# Designing a minibinder for a tetratricopeptide repeat protein

A glutamine sits on a loop in the middle of this binding site, between an aromatic patch and a nonpolar stretch of helix. It belongs to the target, a tetratrico peptide repeat group 5 domain-containing protein from Gemmatimonadales.

Target sequence, possibly a single domain: MEAELRGNTDDHRLHGSLGIAYAGLGRKDDAVREAKLGVELMPVERNAFDGIYRVEDLARVYAMVGEHEAAIDQLDYLLSIPGQISVPLLRIDPTWDALSENPRFQALLAKYDQPSE

The binder has 79 residues and faces the site with two helices.

Starting sequence: SDYDDELEERFWNQLGLDLVRLLKKYLPDDDDDDDEKKKKLREKFREVVEDIAKRNGLKPMSDKEIDKFIDKAMKTYKQ

Every structure and binding effect described here is computed rather than measured. Each variant is built on and compared with the template, meaning the best design so far.

## The central loop and its flanks

Problem: Phe11, on the binder's first helix, rests against the target's Phe49, Gly83 and Gln84, and its backbone hydrogen-bonds to Gln84. What happens to affinity on swapping phenylalanine 11 to isoleucine?

Solution: Predicted affinity rises sharply, and this becomes the template. Ile11 still touches Gly83 and Gln84, while binder Asp18 gains a hydrogen bond to Gln84. A compact hydrophobic group probably fits beside the loop more easily than a ring.

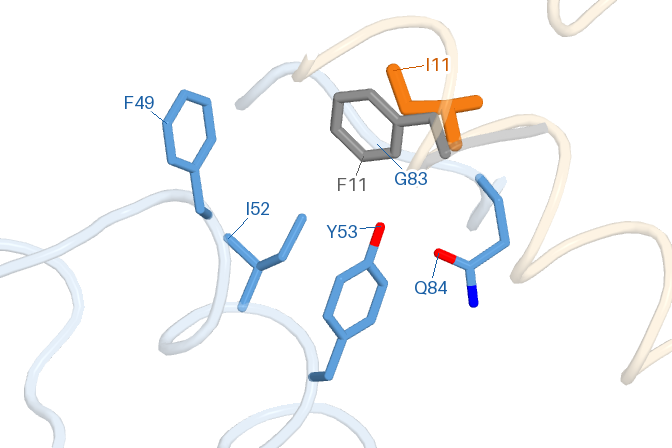
Phenylalanine 11 to isoleucine, with the old side chain gray, the new one orange, and target residues including Phe49 and Gln84 blue. Throughout, dashed lines are the polar contacts of just the one model drawn; the text counts only contacts that most of the models share.

Problem: Arg55, on the second helix, hydrogen-bonds to the target backbone at Leu79, Ile81 and Ile85. What is arginine 55 to phenylalanine likely to do to binding?

Solution: Likely diminish it greatly, so Arg55 stays. No reliable bound arrangement emerges, plausibly because phenylalanine's ring cannot donate hydrogen bonds to backbone carbonyls.

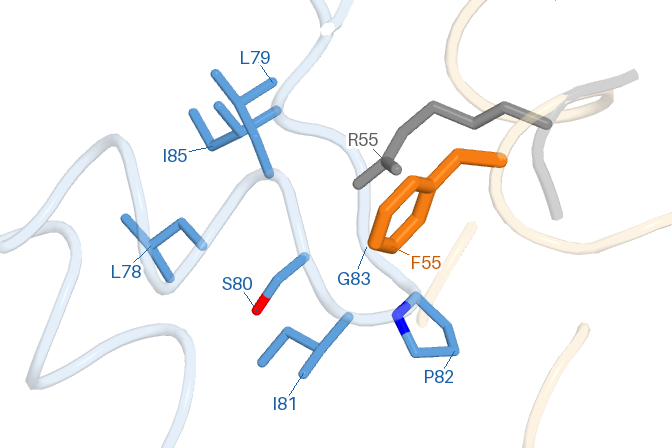
Arginine 55 to phenylalanine, overlaid on the template's pose near target Leu79, Ile81 and Ile85.

Problem: Asp51, on the second helix, touches target Pro88. Should we worry that aspartate 51 to glutamate might wreck binding?

Solution: No, predicted binding is about the same, and the template stands. Glu51 keeps both the charge and the Pro88 contact, and binder Arg55 adds a hydrogen bond to the backbone of target Gly83.

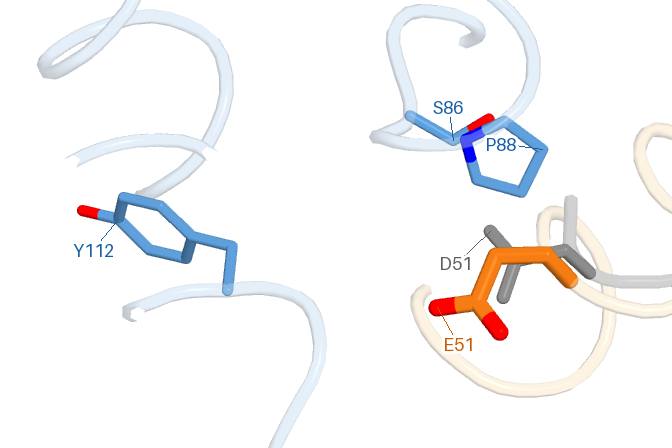
Aspartate 51 to glutamate, beside target Ser86 and Pro88.

Problem: The binder's loop residue Tyr3 touches target Phe49, and its second-helix Lys44 touches target Ile92. What happens to affinity with tyrosine 3 to phenylalanine plus lysine 44 to tryptophan?

Solution: Predicted affinity falls steeply, and neither swap is kept. The binder's placement becomes uncertain. The lost hydroxyl or the bulky indole could be responsible.

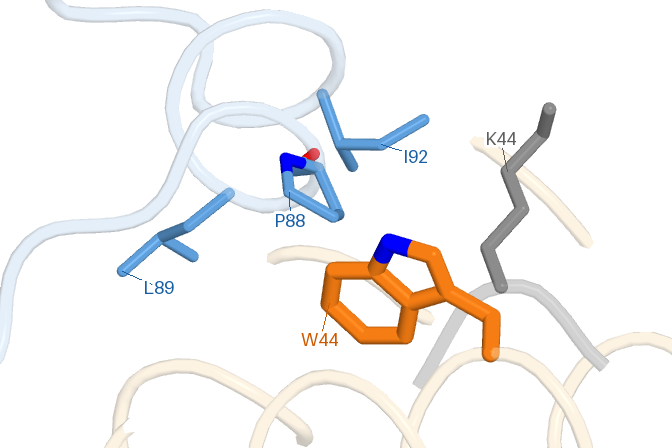
Lysine 44 to tryptophan, near target Pro88, Leu89 and Ile92.

Problem: First-helix Gln14 lies against the target's Tyr53 and Gln84, and second-helix Val48 against its Pro88 and Leu89. What are glutamine 14 to alanine and valine 48 to phenylalanine likely to do together?

Solution: Likely diminish binding severely, so both are dropped. No dependable complex is predicted. Alanine may leave a gap, or phenylalanine may crowd the target helix.

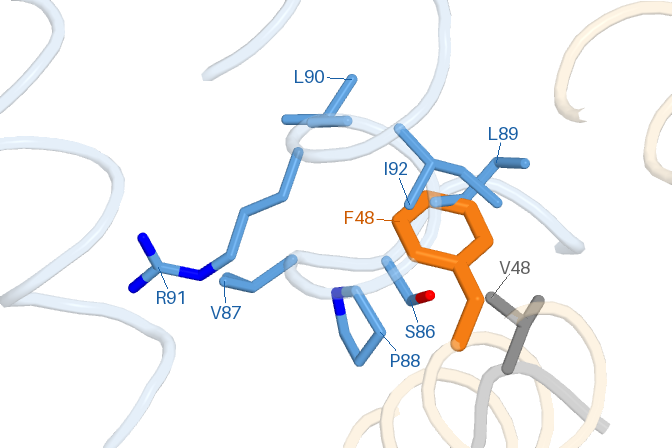
Valine 48 to phenylalanine, overlaid on the template's pose near target Pro88 and Leu89.

Problem: Binder Asp51 touches target Pro88, while Lys54, a turn along, has no steady partner. Should we fear combining aspartate 51 to glutamate with lysine 54 to arginine?

Solution: No, binding is predicted to improve, and both enter the template. Glu51 stays on Pro88, and Arg54 grazes target Gln114 and Pro115. Binder Ile52 now meets target Ser86, and binder Arg55 bonds to the target backbone at Gly83. Glutamate alone changes little, so arginine seems to help here, perhaps only in combination.

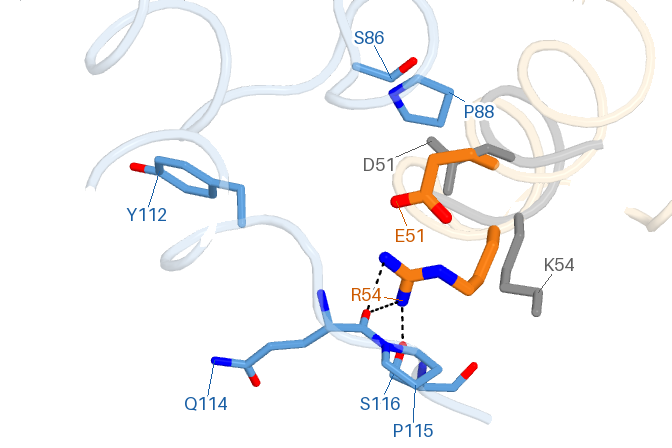
Aspartate 51 to glutamate and lysine 54 to arginine, with target Pro88, Gln114 and Pro115.

## Around the target's Gln84 and Pro88

Problem: Binder Ile11 sits against target Gly83 and Gln84. What happens to affinity if this template takes isoleucine 11 to phenylalanine?

Solution: Computed affinity drops sharply, so Ile11 remains. The binder has no clear docking position, again suggesting that the ring is too bulky here.

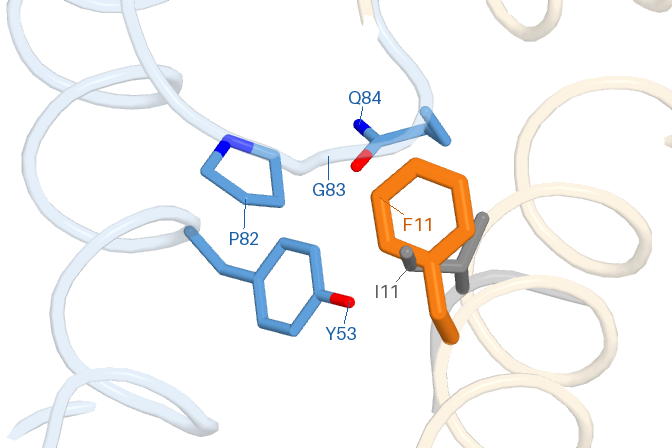
Isoleucine 11 to phenylalanine, overlaid on the template's pose near target Gly83 and Gln84.

Problem: Binder Gln14 contacts target Tyr53 and Gln84, and binder Arg54 brushes target Gln114 and Pro115. What are glutamine 14 to isoleucine and arginine 54 to lysine likely to do to binding?

Solution: Likely weaken it greatly, and the template holds. The complex cannot be modelled reliably. A branched, nonpolar residue may suit the polar groups around position 14 poorly, though this pair cannot isolate the cause.

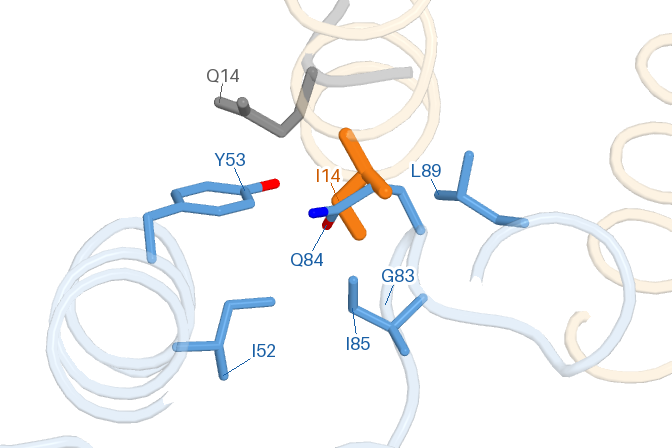
Glutamine 14 to isoleucine, overlaid on the template's pose near target Tyr53 and Gln84.

Problem: Ile52, on the binder's second helix, leans on target Gln84 and Ser86. Should we worry about isoleucine 52 to glutamine?

Solution: No, it is predicted to enhance binding, and it joins the template. Gln52 hydrogen-bonds to the target backbone at Gly83 and Gln84. Satisfying that polar backbone seems to outweigh lost contacts at binder Arg10 and Ile11. Binder Asp18 also no longer sits near the like-charged target Glu56.

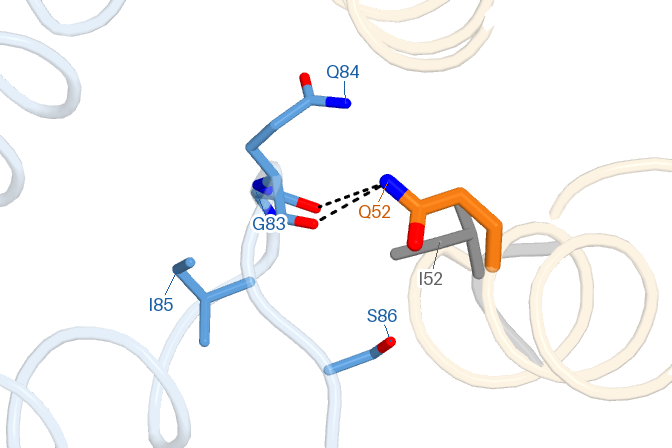
Isoleucine 52 to glutamine, beside target Gly83, Gln84 and Ser86.

Problem: Binder Glu51 rests on target Pro88. What happens to affinity with glutamate 51 to aspartate?

Solution: Predicted affinity falls a long way, so Glu51 stays. Asp51 still touches Pro88, as binder Glu47 now does, and binder Asp18 again approaches target Glu56. These contacts hardly explain so large a loss. Given the earlier tie between these residues, the preference seems to depend on their neighbours.

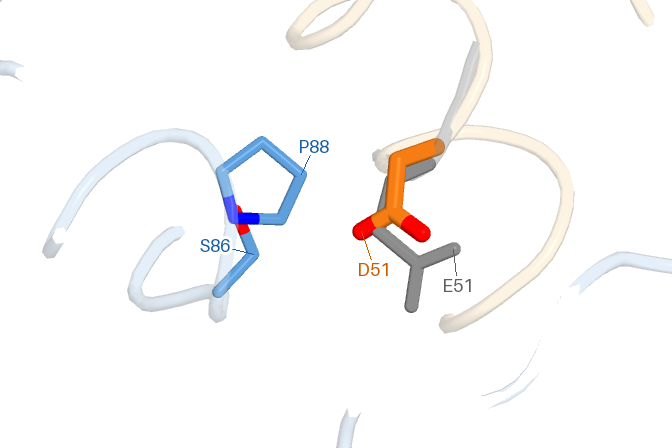
Glutamate 51 to aspartate, beside target Ser86 and Pro88.

Problem: Second-helix Asn56 hydrogen-bonds to the backbone of target Gly83. What is asparagine 56 to arginine likely to do to binding?

Solution: Likely diminish it greatly, and Asn56 is retained. No convincing bound structure appears. Arginine is perhaps too long for a spot that a short amide reaches.

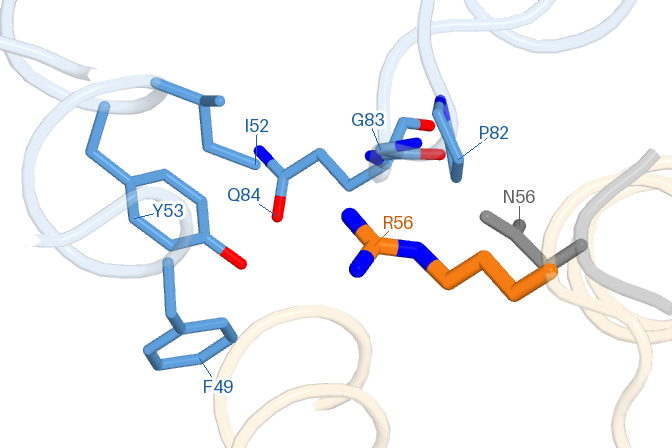
Asparagine 56 to arginine, near target Phe49, Pro82 and Gly83.

## The aromatic patch and the interface edges

Problem: First-helix Leu7 lies against target Phe49. Should we worry that leucine 7 to tyrosine might spoil binding?

Solution: No, modelled binding improves, and Tyr7 is carried forward. It also meets Phe49, where a ring may offer broader contact. The gain comes even though binder Gln52 loses its bond to target Gly83.

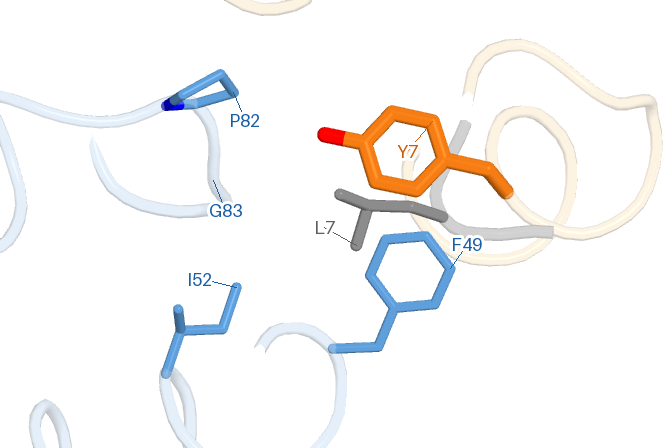
Leucine 7 to tyrosine, near target Phe49 and Pro82.

Problem: Binder Gln14 touches target Tyr53 and Gln84. What happens to affinity with glutamine 14 to asparagine?

Solution: Predicted affinity holds steady, and the template keeps Gln14. Asn14 hydrogen-bonds to Tyr53 and still touches Gln84, suggesting that either amide serves.

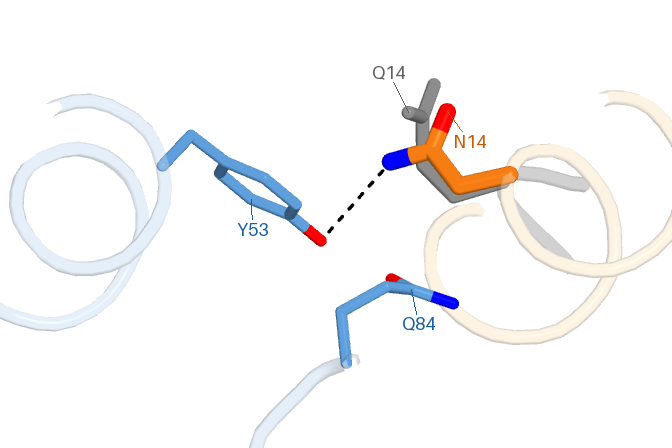
Glutamine 14 to asparagine, with target Tyr53 and Gln84.

Problem: Asp2, in the binder's opening loop, has no lasting target contact. What is aspartate 2 to glycine likely to do to binding?

Solution: Likely nothing, and the swap is not adopted. Gly2 finds no partner either, presumably because it lies outside the interface.

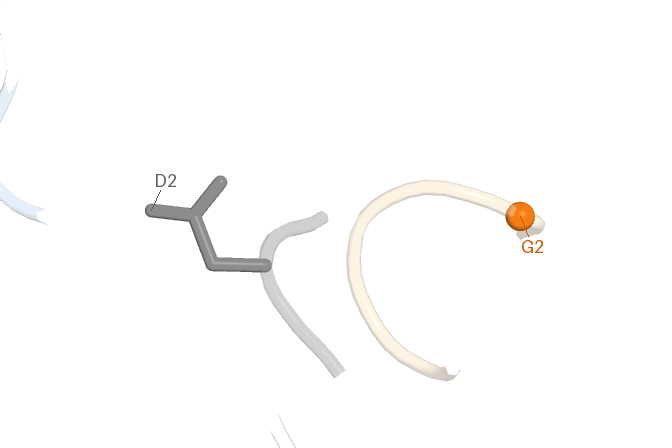
Aspartate 2 to glycine, with the old binder overlaid on the new pose and no target residue near enough to draw.

Problem: Binder Arg54 now rests on target Pro115. Should we fear arginine 54 to lysine?

Solution: No, the prediction leaves binding about level, and Arg54 stays. Lys54 makes no steady contact, so touching Pro115 appears to matter little in this template.

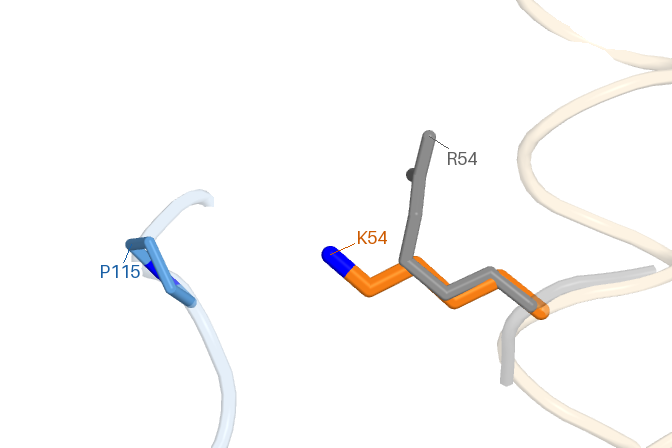
Arginine 54 to lysine, near target Pro115.

Problem: The backbone of binder Ile11 hydrogen-bonds to target Gln84. What happens to affinity with isoleucine 11 to glutamine?

Solution: Predicted affinity falls, so Ile11 is kept. Gln11 only skims target Gly83 and Gln84. Binder Asp18 gains a bond to Gln84, but binder Gln52 loses its own, and binder Arg10 loses contacts with target Phe49 and Tyr53. Isoleucine may help seat these neighbours.

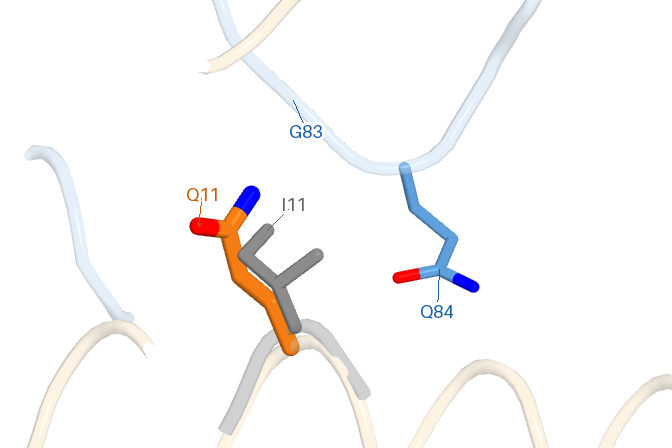
Isoleucine 11 to glutamine, beside target Gly83 and Gln84.

## The whole interface

The best design carries Tyr7, Ile11, Glu51, Gln52 and Arg54, and is predicted to bind far better than the start, with a confidently modelled interface.

Final sequence: SDYDDEYEERIWNQLGLDLVRLLKKYLPDDDDDDDEKKKKLREKFREVVEEQARRNGLKPMSDKEIDKFIDKAMKTYKQ

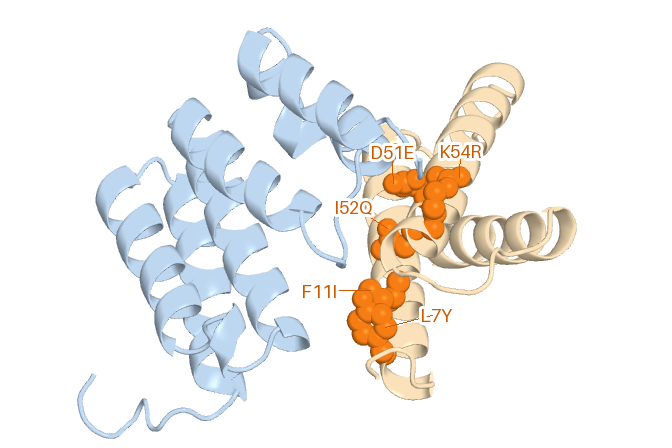
The final complex, with the target pale blue, the binder pale orange, and side chains that differ from the start as orange spheres.

The predictions favor hydrogen-bond donors facing the backbone in and around the target's central loop. Binder Arg55 reaches target Leu78, Leu79, Ile81 and Ile85, while binder Gln52 and Asn56 reach target Gln84 and Gly83, respectively. In this setting, glutamate is preferred to aspartate at binder position 51, against target Pro88.

On the first helix, they favor tyrosine at 7 against target Phe49, a compact hydrophobic residue at 11, and either amide at 14. Positions 2 and 54 appear more forgiving. Salt bridges from binder Arg10 and Arg21 to target Asp50 and Asp93 persist, but no swap tests them.

The predictions argue against phenylalanine at binder positions 11 or 55, glutamine at 11, and arginine at 56. Large rings at 44 or 48 and nonpolar residues at 14 also look risky, though that evidence comes only from paired swaps.